The binder covers a largely helical surface, edged by loops and a strand, on a stress-response A/B barrel domain-containing protein from Dissophora globulifera. Hydrophobic side chains lie there among charged and polar ones. The binder is a helical minibinder of 88 residues that meets this surface with helices 1 and 3.

Target sequence: MTIAHVVLLKVKPSVSEEKAQEILKALADLREKLPKGVMQSVHLGTNFADHNQGFTHSFTMTFKTKEDLEFYNVSEVHQDVAKNLVFPNIDDVLAVDYNVVDYSYPLI

Starting binder sequence: HLLDYDRFERLVKEFREIIDIDPERGERILERMERVYREMQAILAAAEASGLVDEDELTFARGMLQLYTDDLRYGRKEADRKLAEAAQ

In silico complex, binder last:
């Protein structure tokens, strides 16, 4: 069952958009640094919504299984990016994880 | 730094190196990780209560402890699985 991992970042006002994009690129690059097939996809960008509660950027990753998400979470490549690039440059983070529901077929 | 991140991270590396080889020793390392984590939680709580620590330092520490909960959960699942396999 596909897992979506959605993260909203409140990047510090003092951090340039160029630096924010470097952080996002480092997160996108994780797909290639992880074992093949762990991360299915990654999409990311700058938040242009007016009602944003201060969250400036976001990324969405998908995983084939909950176990793949757990592997990602504890992977050294991910934790290094979090420690060295993400956490020094943000004021807040919000994560949403869910099992993807497909309404193309009856669930009952 | 407010917390000793290197101490915890060294234990995580030791755990990953040994858990497949010697699950009982891996369990002992995991128990040390859990104790070190609780120590870090207490230090952070005291720092927050004091009002004397820079907010950027608190934000960083909160993020790191959240990452470390993932290490603890994953490690506990792996240790339980390996110990069960060894008992069969």
């Amino acid at each position: 069952m596909t897992i979506a991992h959605v993260v909203l970042l409140k990047v510090k006002p003092s951090v340039s958009e160029e630096k924010a994009q470097e952080i996002l690129k480092a997160l996108a690059d994780l797909r290639e640094k992880l074992p093949k097939g762990v991360m299915q996809s990654v999409h990311l960008g700058t938040n242009f919504a007016d009602h944003n509660q201060g969250f400036t950027h976001s990324f969405t990753m998908t995983f084939k299984t909950k176990e793949d998400l757990e592997f990602y979470n504890v992977s050294e490549v991910h934790q290094d990016v979090a420690k060295n690039l993400v956490f020094p440059n943000i004021d807040d983070v919000l994560a949403v994880d869910y099992n993807v529901v497909d309404y193309s077929y009856p669930l009952i | 730094h407010l917390l000793d991140y290197d101490r915890f991270e060294r234990l995580v590396k030791e755990f990953r190196e040994i858990i497949d080889i010697d699950p009982e020793r891996g369990e002992r390392i995991l128990e040390r990780m859990e104790r070190v984590y609780r120590e870090m939680q207490a230090i952070l709580a005291a720092a927050e209560a004091s009002g004397l620590v820079d907010e950027d330092e608190l934000t960083f520490a909160r993020g790191m402890l959240q990452l470390y909960t993932d290490d603890l959960r994953y490690g506990r699942k792996e240790a339980d699985r390996k110990l069960a396999e060894a008992a069969q």

All structures and binding effects here come from computation, not measurement. Each step mutates the reference, meaning the best design so far, which is initially the starting binder.

## Step 1: Glu9, Phe60 and Asp71

Binder Glu9 forms a salt bridge with target Lys83, Phe60 rests on target Lys83, Phe87 and Pro88, and Asp71 hydrogen-bonds to target Gln79. Is combining Glu9 to Tyr, Phe60 to Glu and Asp71 to Asn an upgrade?

Prediction: No, it's a large downgrade. The binder cannot be placed reliably on the target, so its new contacts are unknown. A charge beside nonpolar Phe87 and Pro88 is a plausible cause, though this step cannot separate the mutations.

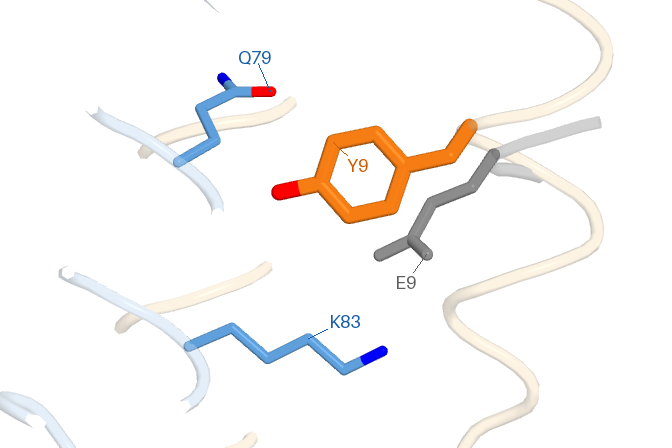
Glu9 to Tyr near target Gln79 and Lys83, with the old side chain gray, the new one orange and target residues blue. Only one of the repeated predictions is pictured each time, with dashes for its possible hydrogen bonds; a bond that most other predictions lack is treated as absent in the text.

## Step 2: Glu9

Binder Glu9, on helix 1, pairs with target Lys83. Were the binder to carry Glu9 to Asp, how would it fare?

Prediction: Likely on par with the reference. Asp9 keeps the salt bridge, so a shorter acid apparently reaches well enough.

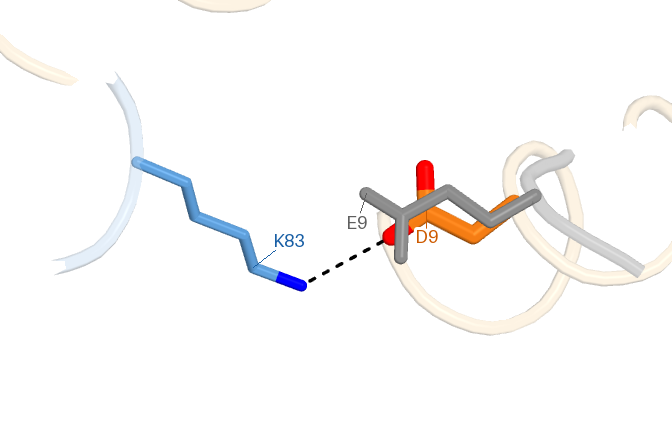
Glu9 to Asp beside target Lys83.

## Step 3: Glu9

Glu9 to His removes the negative charge that this position offers target Lys83. What's the computed binding verdict?

Prediction: Indifferent, with no real change. His9 finds no lasting partner on the target, which suggests that the salt bridge adds little. Exposed ion pairs often compete poorly with water.

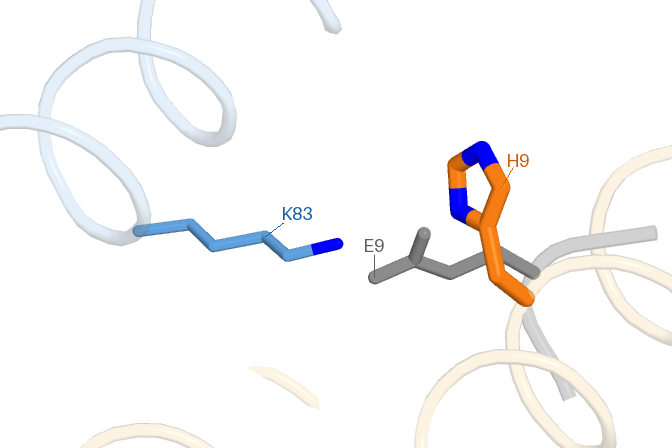
Glu9 to His beside target Lys83.

## Step 4: Asp6, Glu9 and Lys77

Binder Asp6 grazes target Lys83, Glu9 pairs with that lysine, and Lys77 pairs with target Glu70. Do Asp6 to Ala, Glu9 to Arg and Lys77 to Arg together strengthen, weaken or preserve predicted binding?

Prediction: They weaken it, by this estimate. Ala6 makes no lasting contact, and Arg77 keeps the bridge to Glu70. Arg9 forms salt bridges with target Glu76 and Asp80 but sits near the positive Lys83. Repulsion there may outweigh the new pairs, although the other mutations could contribute.

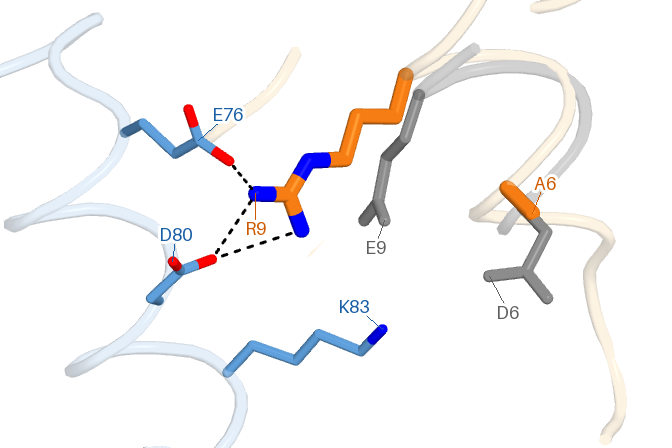
Glu9 to Arg and Asp6 to Ala, with target Glu76, Asp80 and Lys83.

## Step 5: Tyr5, Glu9 and Leu67

Binder Tyr5 has no stable contact, Glu9 pairs with target Lys83, and Leu67 on helix 3 nestles against target Gln79, Ala82 and Phe87. Assume Tyr5 to Phe, Glu9 to Asp and Leu67 to Ala are introduced. Is binding predicted to drop?

Prediction: Yes, sharply. Ala67 reaches only Phe87, while Phe5 brushes Lys83 and Asp9 keeps its bridge. New contacts from binder Asp6 to target Lys83 and binder Arg16 to target Val74 do not compensate. Since Asp9 alone is neutral, lost leucine packing is the likeliest cause.

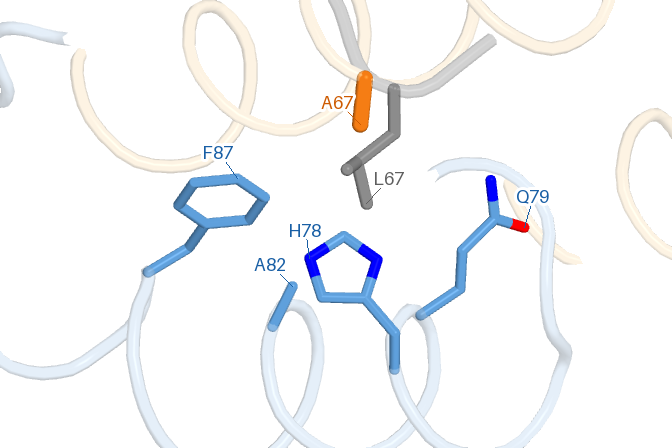
Leu67 to Ala among target His78, Gln79, Ala82 and Phe87.

## Step 6: Glu9, Leu67 and Asp71

Binder Glu9 bridges to target Lys83, Leu67 contacts target Gln79, Ala82 and Phe87, and Asp71 hydrogen-bonds to that glutamine. Is combining Glu9 to Met, Leu67 to Ile and Asp71 to Trp an upgrade?

Prediction: No, it's a steep downgrade. Met9 only skims Gln79, Ile67 misses Ala82, and Trp71 trades the hydrogen bond for packing against target Val74. Binder Asp70 also loses touch with target Asn73. Altered branching and a bulky ring may together unsettle helix 3.

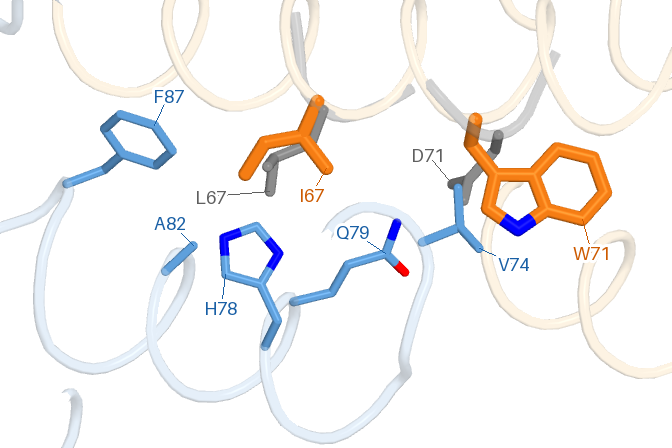
Leu67 to Ile and Asp71 to Trp, with target Val74, Gln79, Ala82 and Phe87.

## Step 7: Leu67

Binder Leu67 sits within helix 3, against target Gln79, Ala82 and Phe87. How would the binder fare with Leu67 to Pro?

Prediction: Likely far worse than the reference. Pro67 retains Gln79 and Phe87 but loses Ala82, while binder Asp6 gains a bridge to target Lys83. Proline is smaller and lacks a backbone hydrogen-bond donor, so both the packing and the helix probably suffer.

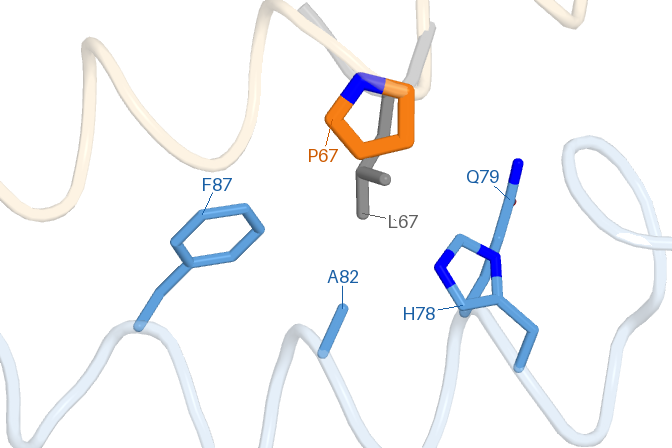
Leu67 to Pro among target His78, Gln79, Ala82 and Phe87.

## Step 8: Asp80

The binder's Asp80, on helix 3, has no persistent contact with the target. What's the computed binding verdict on Asp80 to Glu?

Prediction: Indifferent, with no real change. Glu80 does not engage the target either, and keeping the charge presumably leaves its surroundings much the same.

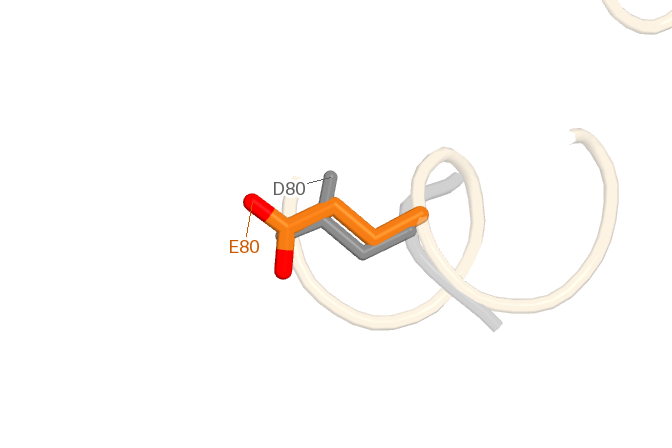
Binder Asp80 to Glu, with no target residue near enough to draw.

## Step 9: Leu67

Leu67 to Lys puts a charged side chain where leucine meets target Gln79, Ala82 and Phe87. Does it strengthen, weaken or preserve predicted binding?

Prediction: It weakens it greatly, by this estimate. Lys67 lies along target His78 and Gln79 and hydrogen-bonds to the backbone of target Asn73, and binder Asp6 pairs with target Lys83. These polar gains seem a poor exchange for hydrophobic contact with Ala82 and Phe87.

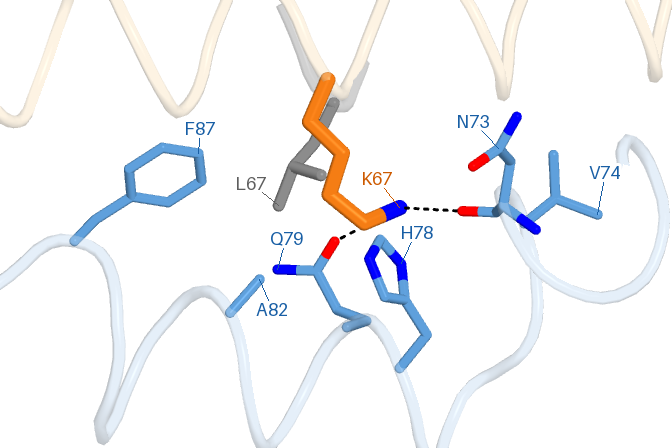
Leu67 to Lys, with target Asn73, His78, Gln79, Ala82 and Phe87.

## Step 10: Glu9

Assume Glu9 to Tyr is introduced alone, replacing the acid paired with target Lys83. Is binding predicted to drop?

Prediction: No, it's predicted to stay level. Tyr9 hydrogen-bonds to target Glu76 instead. The position appears tolerant, and this mutation by itself does not account for step 1.

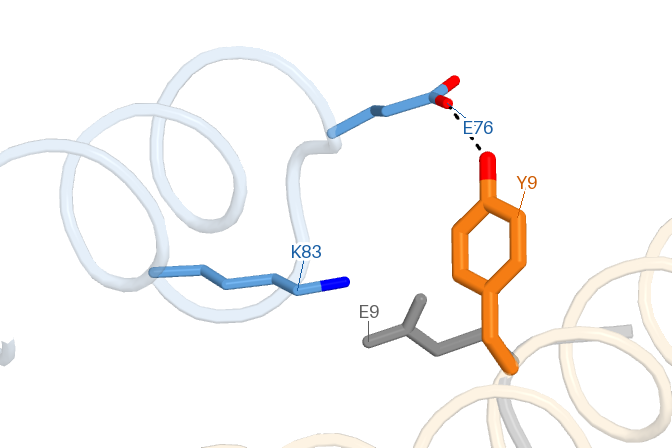
Glu9 to Tyr near target Glu76 and Lys83.

## Step 11: Glu9, Lys13 and Tyr74

Binder Glu9 pairs with target Lys83, Lys13 grazes target Glu76, and Tyr74 lies against target Glu70 and Val74. Do Glu9 to Tyr, Lys13 to Gln and Tyr74 to Ile make an upgrade?

Prediction: No, they make a downgrade. Tyr9 leans on Glu76 and hydrogen-bonds to it, while Gln13 and Ile74 keep their predecessors' partners. Binder Asp6 gains a bridge to Lys83, but binder Leu67 loses target Ala82. As Tyr9 alone is neutral, the cost may come from the lost charge at 13 or the altered shape at 74.

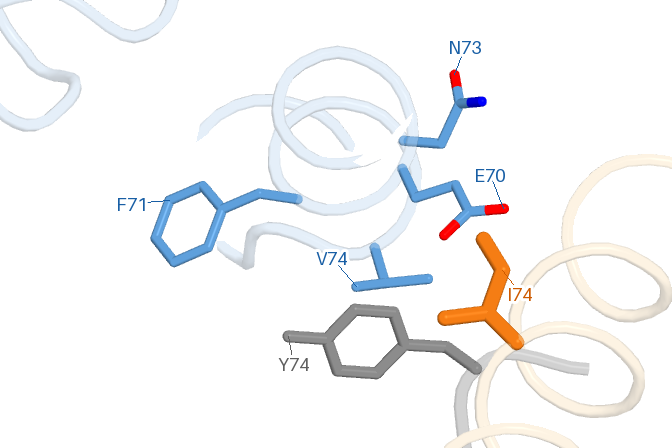
Tyr74 to Ile, with target Glu70, Phe71, Asn73 and Val74.

## Step 12: Phe60, Tyr74 and Lys77

Binder Phe60 covers target Lys83, Phe87 and Pro88, Tyr74 meets target Glu70 and Val74, and Lys77 bridges to that glutamate. Were the binder to carry Phe60 to Tyr, Tyr74 to Ala and Lys77 to Asn, how would it fare?

Prediction: Likely on par with the reference. Tyr60 stays on Phe87 and Pro88 and hydrogen-bonds to the Lys83 backbone. Ala74 touches only Glu70, to which Asn77 makes a hydrogen bond. Either each mutation is mild, or a gain at 60 offsets losses elsewhere.

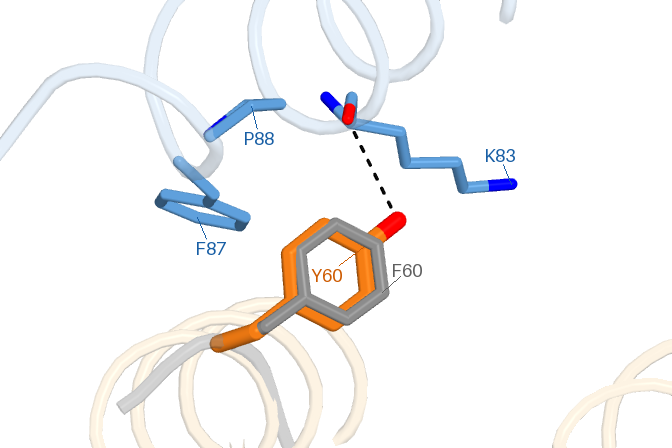
Phe60 to Tyr beside target Lys83, Phe87 and Pro88.

## Step 13: Met64

Binder Met64, on helix 3, lies against target Lys83 and Phe87. What's the computed binding verdict on Met64 to Trp?

Prediction: Unfavorable, with weaker binding expected. Trp64 keeps both partners, and binder Leu67 now reaches Lys83 too, so the contacts don't explain the loss. Perhaps the rigid ring fits less comfortably than flexible methionine.

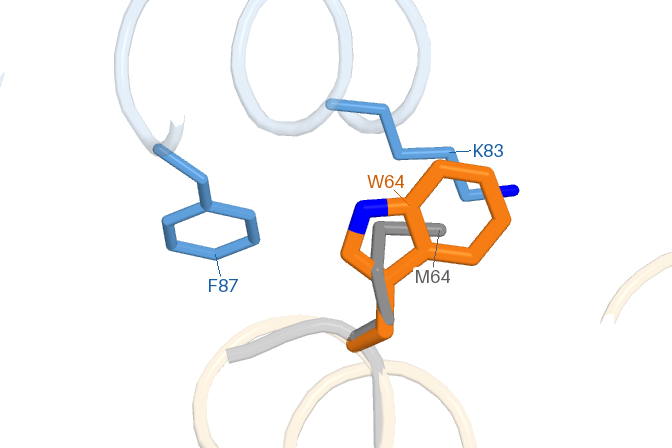
Met64 to Trp beside target Lys83 and Phe87.

## Step 14: Arg25, Asp71 and Glu78

Binder Asp71 hydrogen-bonds to target Gln79, while Arg25 on helix 2 and Glu78 on helix 3 have no regular target partner. Do Arg25 to Lys, Asp71 to Asn and Glu78 to Gln strengthen, weaken or preserve predicted binding?

Prediction: They strengthen it, by this estimate, and all three enter the reference. Asn71 keeps the hydrogen bond and the other two remain unengaged, so the contacts offer no clear explanation. Removing negative charge may ease the approach to a target helix bearing Glu70 and Glu76, but no single mutation can take the credit.

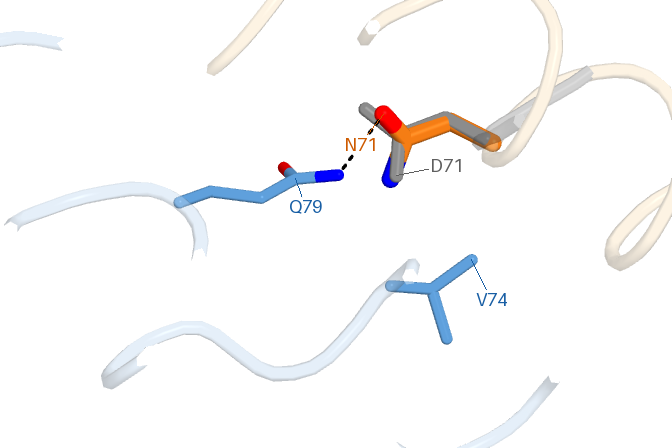
Asp71 to Asn near target Val74 and Gln79.

## Step 15: Gly63

Binder Gly63, on helix 3, only just reaches target Phe87. Assume Gly63 to Leu is introduced. Is binding predicted to drop?

Prediction: No, it's predicted to rise, and Leu63 joins the reference. It presses against target Phe87 and Ile90, although binder Leu67 loses target Ala82. Leucine probably buries hydrophobic surface that glycine leaves open, and it may also steady the helix.

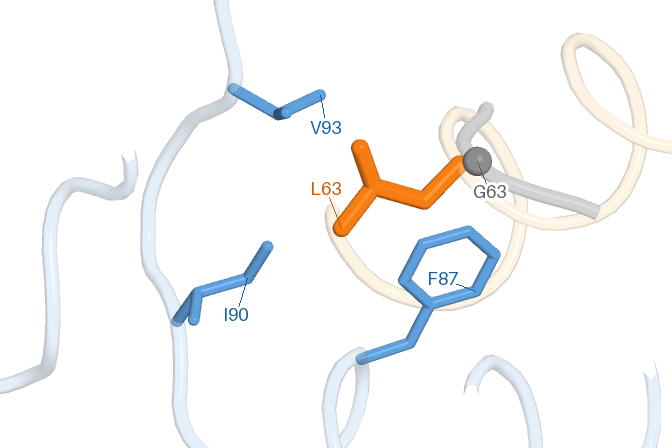
Gly63 to Leu, with target Phe87, Ile90 and Val93.

## Step 16: Glu9, Asp56 and Tyr74

Binder Glu9 lies against target Lys83 in a salt bridge, Asp56 pairs with target Lys12 near the like-charged target Asp91, and Tyr74 covers target Glu70 and Val74. Is combining Glu9 to Asp, Asp56 to Trp and Tyr74 to Leu an upgrade?

Prediction: No, it's a large downgrade. Asp9 keeps its bridge and Leu74 its partners, and binder Arg73 gains a bridge to Glu70. Trp56 leaves Lys12 to rest on target Pro88 and hydrogen-bond to its backbone. Losing the Lys12 pair may be costly, though Leu74 could share the blame.

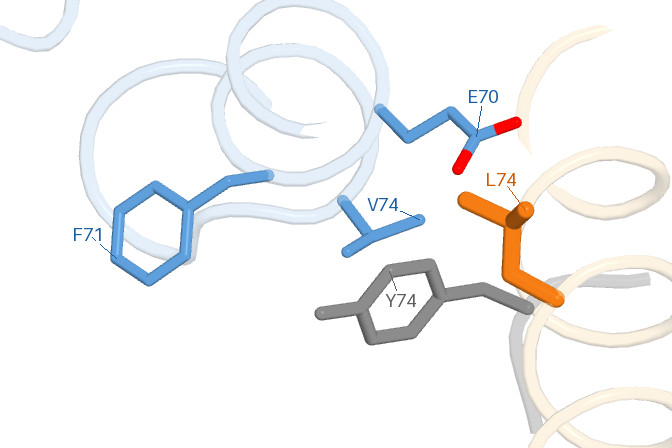
Tyr74 to Leu near target Glu70, Phe71 and Val74.

## Step 17: Tyr5, Asn71 and Tyr74

In the reference, binder Tyr5 brushes target Lys83, Asn71 hydrogen-bonds to target Gln79, and Tyr74 rests on target Glu70 and Val74. How would the binder fare with Tyr5 to Asn, Asn71 to Asp and Tyr74 to Arg?

Prediction: Likely far worse than the reference. Asn5 still brushes Lys83, and Arg74 keeps both partners while adding a salt bridge to Glu70. However, Asp71 scarcely reaches Gln79, and binder Asp70 loses target Asn73. The mutations may together loosen this stretch of helix 3.

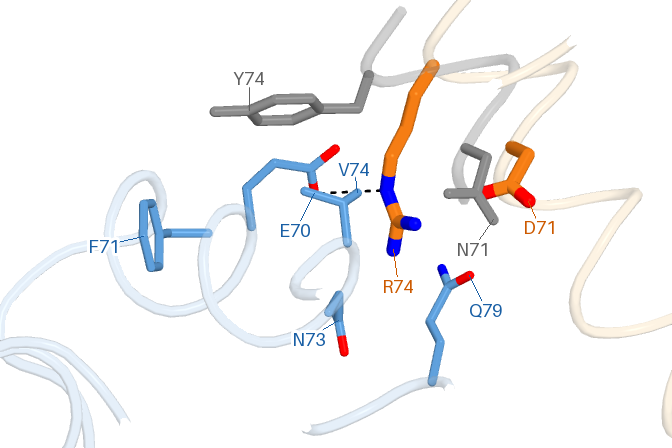
Tyr74 to Arg and Asn71 to Asp, with target Glu70, Asn73, Val74 and Gln79.

## Step 18: Arg35

Binder Arg35, on helix 2, makes no sustained contact with the target. What's the computed binding verdict on Arg35 to Lys?

Prediction: Indifferent, with no real change. Lys35 also stays out of the interface, where exchanging one positive side chain for another presumably goes unnoticed.

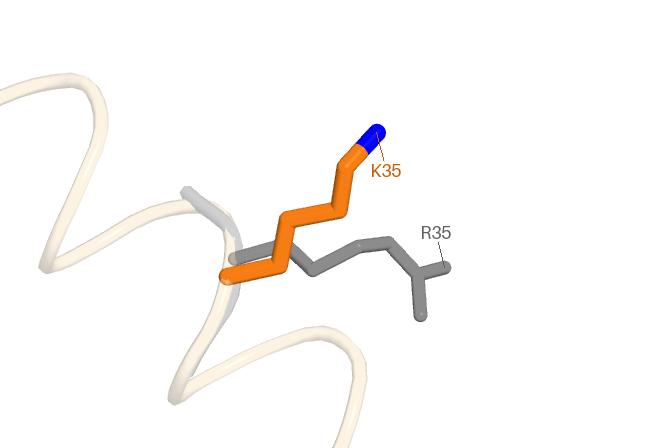
Arg35 to Lys, with no target residue near enough to draw.

## Step 19: Asp56, Met64 and Tyr74

Binder Asp56 pairs with target Lys12 close to target Asp91, Met64 meets target Lys83 and Phe87, and Tyr74 meets target Glu70 and Val74. Do Asp56 to Glu, Met64 to Leu and Tyr74 to Phe strengthen, weaken or preserve predicted binding?

Prediction: They weaken it, by this estimate. The salt bridge and packing partners all persist, and Glu56 avoids the close approach to Asp91, so the contacts leave the loss unexplained. Small differences in length and shape may add up.

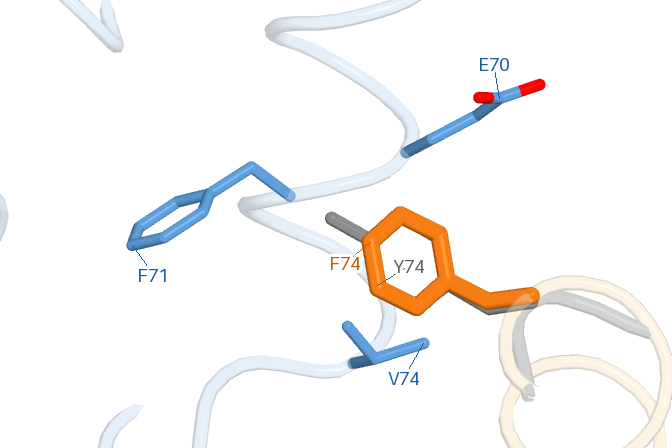
Tyr74 to Phe near target Glu70, Phe71 and Val74.

## What this target wants

The best design carries Arg25 to Lys, Gly63 to Leu, Asp71 to Asn and Glu78 to Gln. It is predicted to bind far better than the starting binder, with a confidently modelled interface.

Final binder sequence: HLLDYDRFERLVKEFREIIDIDPEKGERILERMERVYREMQAILAAAEASGLVDEDELTFARLMLQLYTDNLRYGRKQADRKLAEAAQ

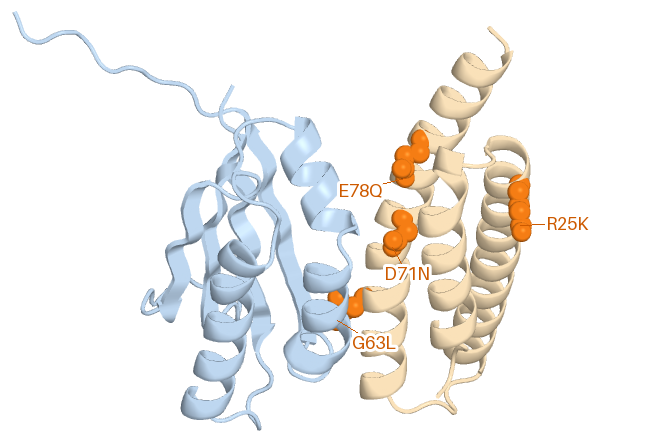
The whole final complex, with the target pale blue, the binder pale orange and side chains that differ from the start as orange spheres.

The predictions favor a hydrophobic face on binder helix 3, with Phe60, Leu63, Met64 and Leu67 gathered around target Phe87. The clearest cases are leucine at 63, which also reaches target Ile90, and leucine at 67, where every design with a replacement fares far worse. Position 64 prefers methionine to tryptophan, and position 60 appears to suit an aromatic ring.

Around that core, the favored design has Asp56 paired with target Lys12 and a neutral Asn71 bonded to target Gln79, though the evidence for both comes from combined mutations. Binder Tyr74 and Lys77 meet target Glu70, yet both can be replaced in the company of Tyr60. Binder position 9 accepts Glu, Asp, His or Tyr, and lone conservative swaps outside the interface change little.

The predictions argue against proline or lysine at 67 and tryptophan at 64. Less directly, they discourage alanine or isoleucine at 67, an acid at 60, tryptophan at 56 or 71, and arginine close to target Lys83. They favor keeping the hydrophobic core well fitted over adding salt bridges at its edge.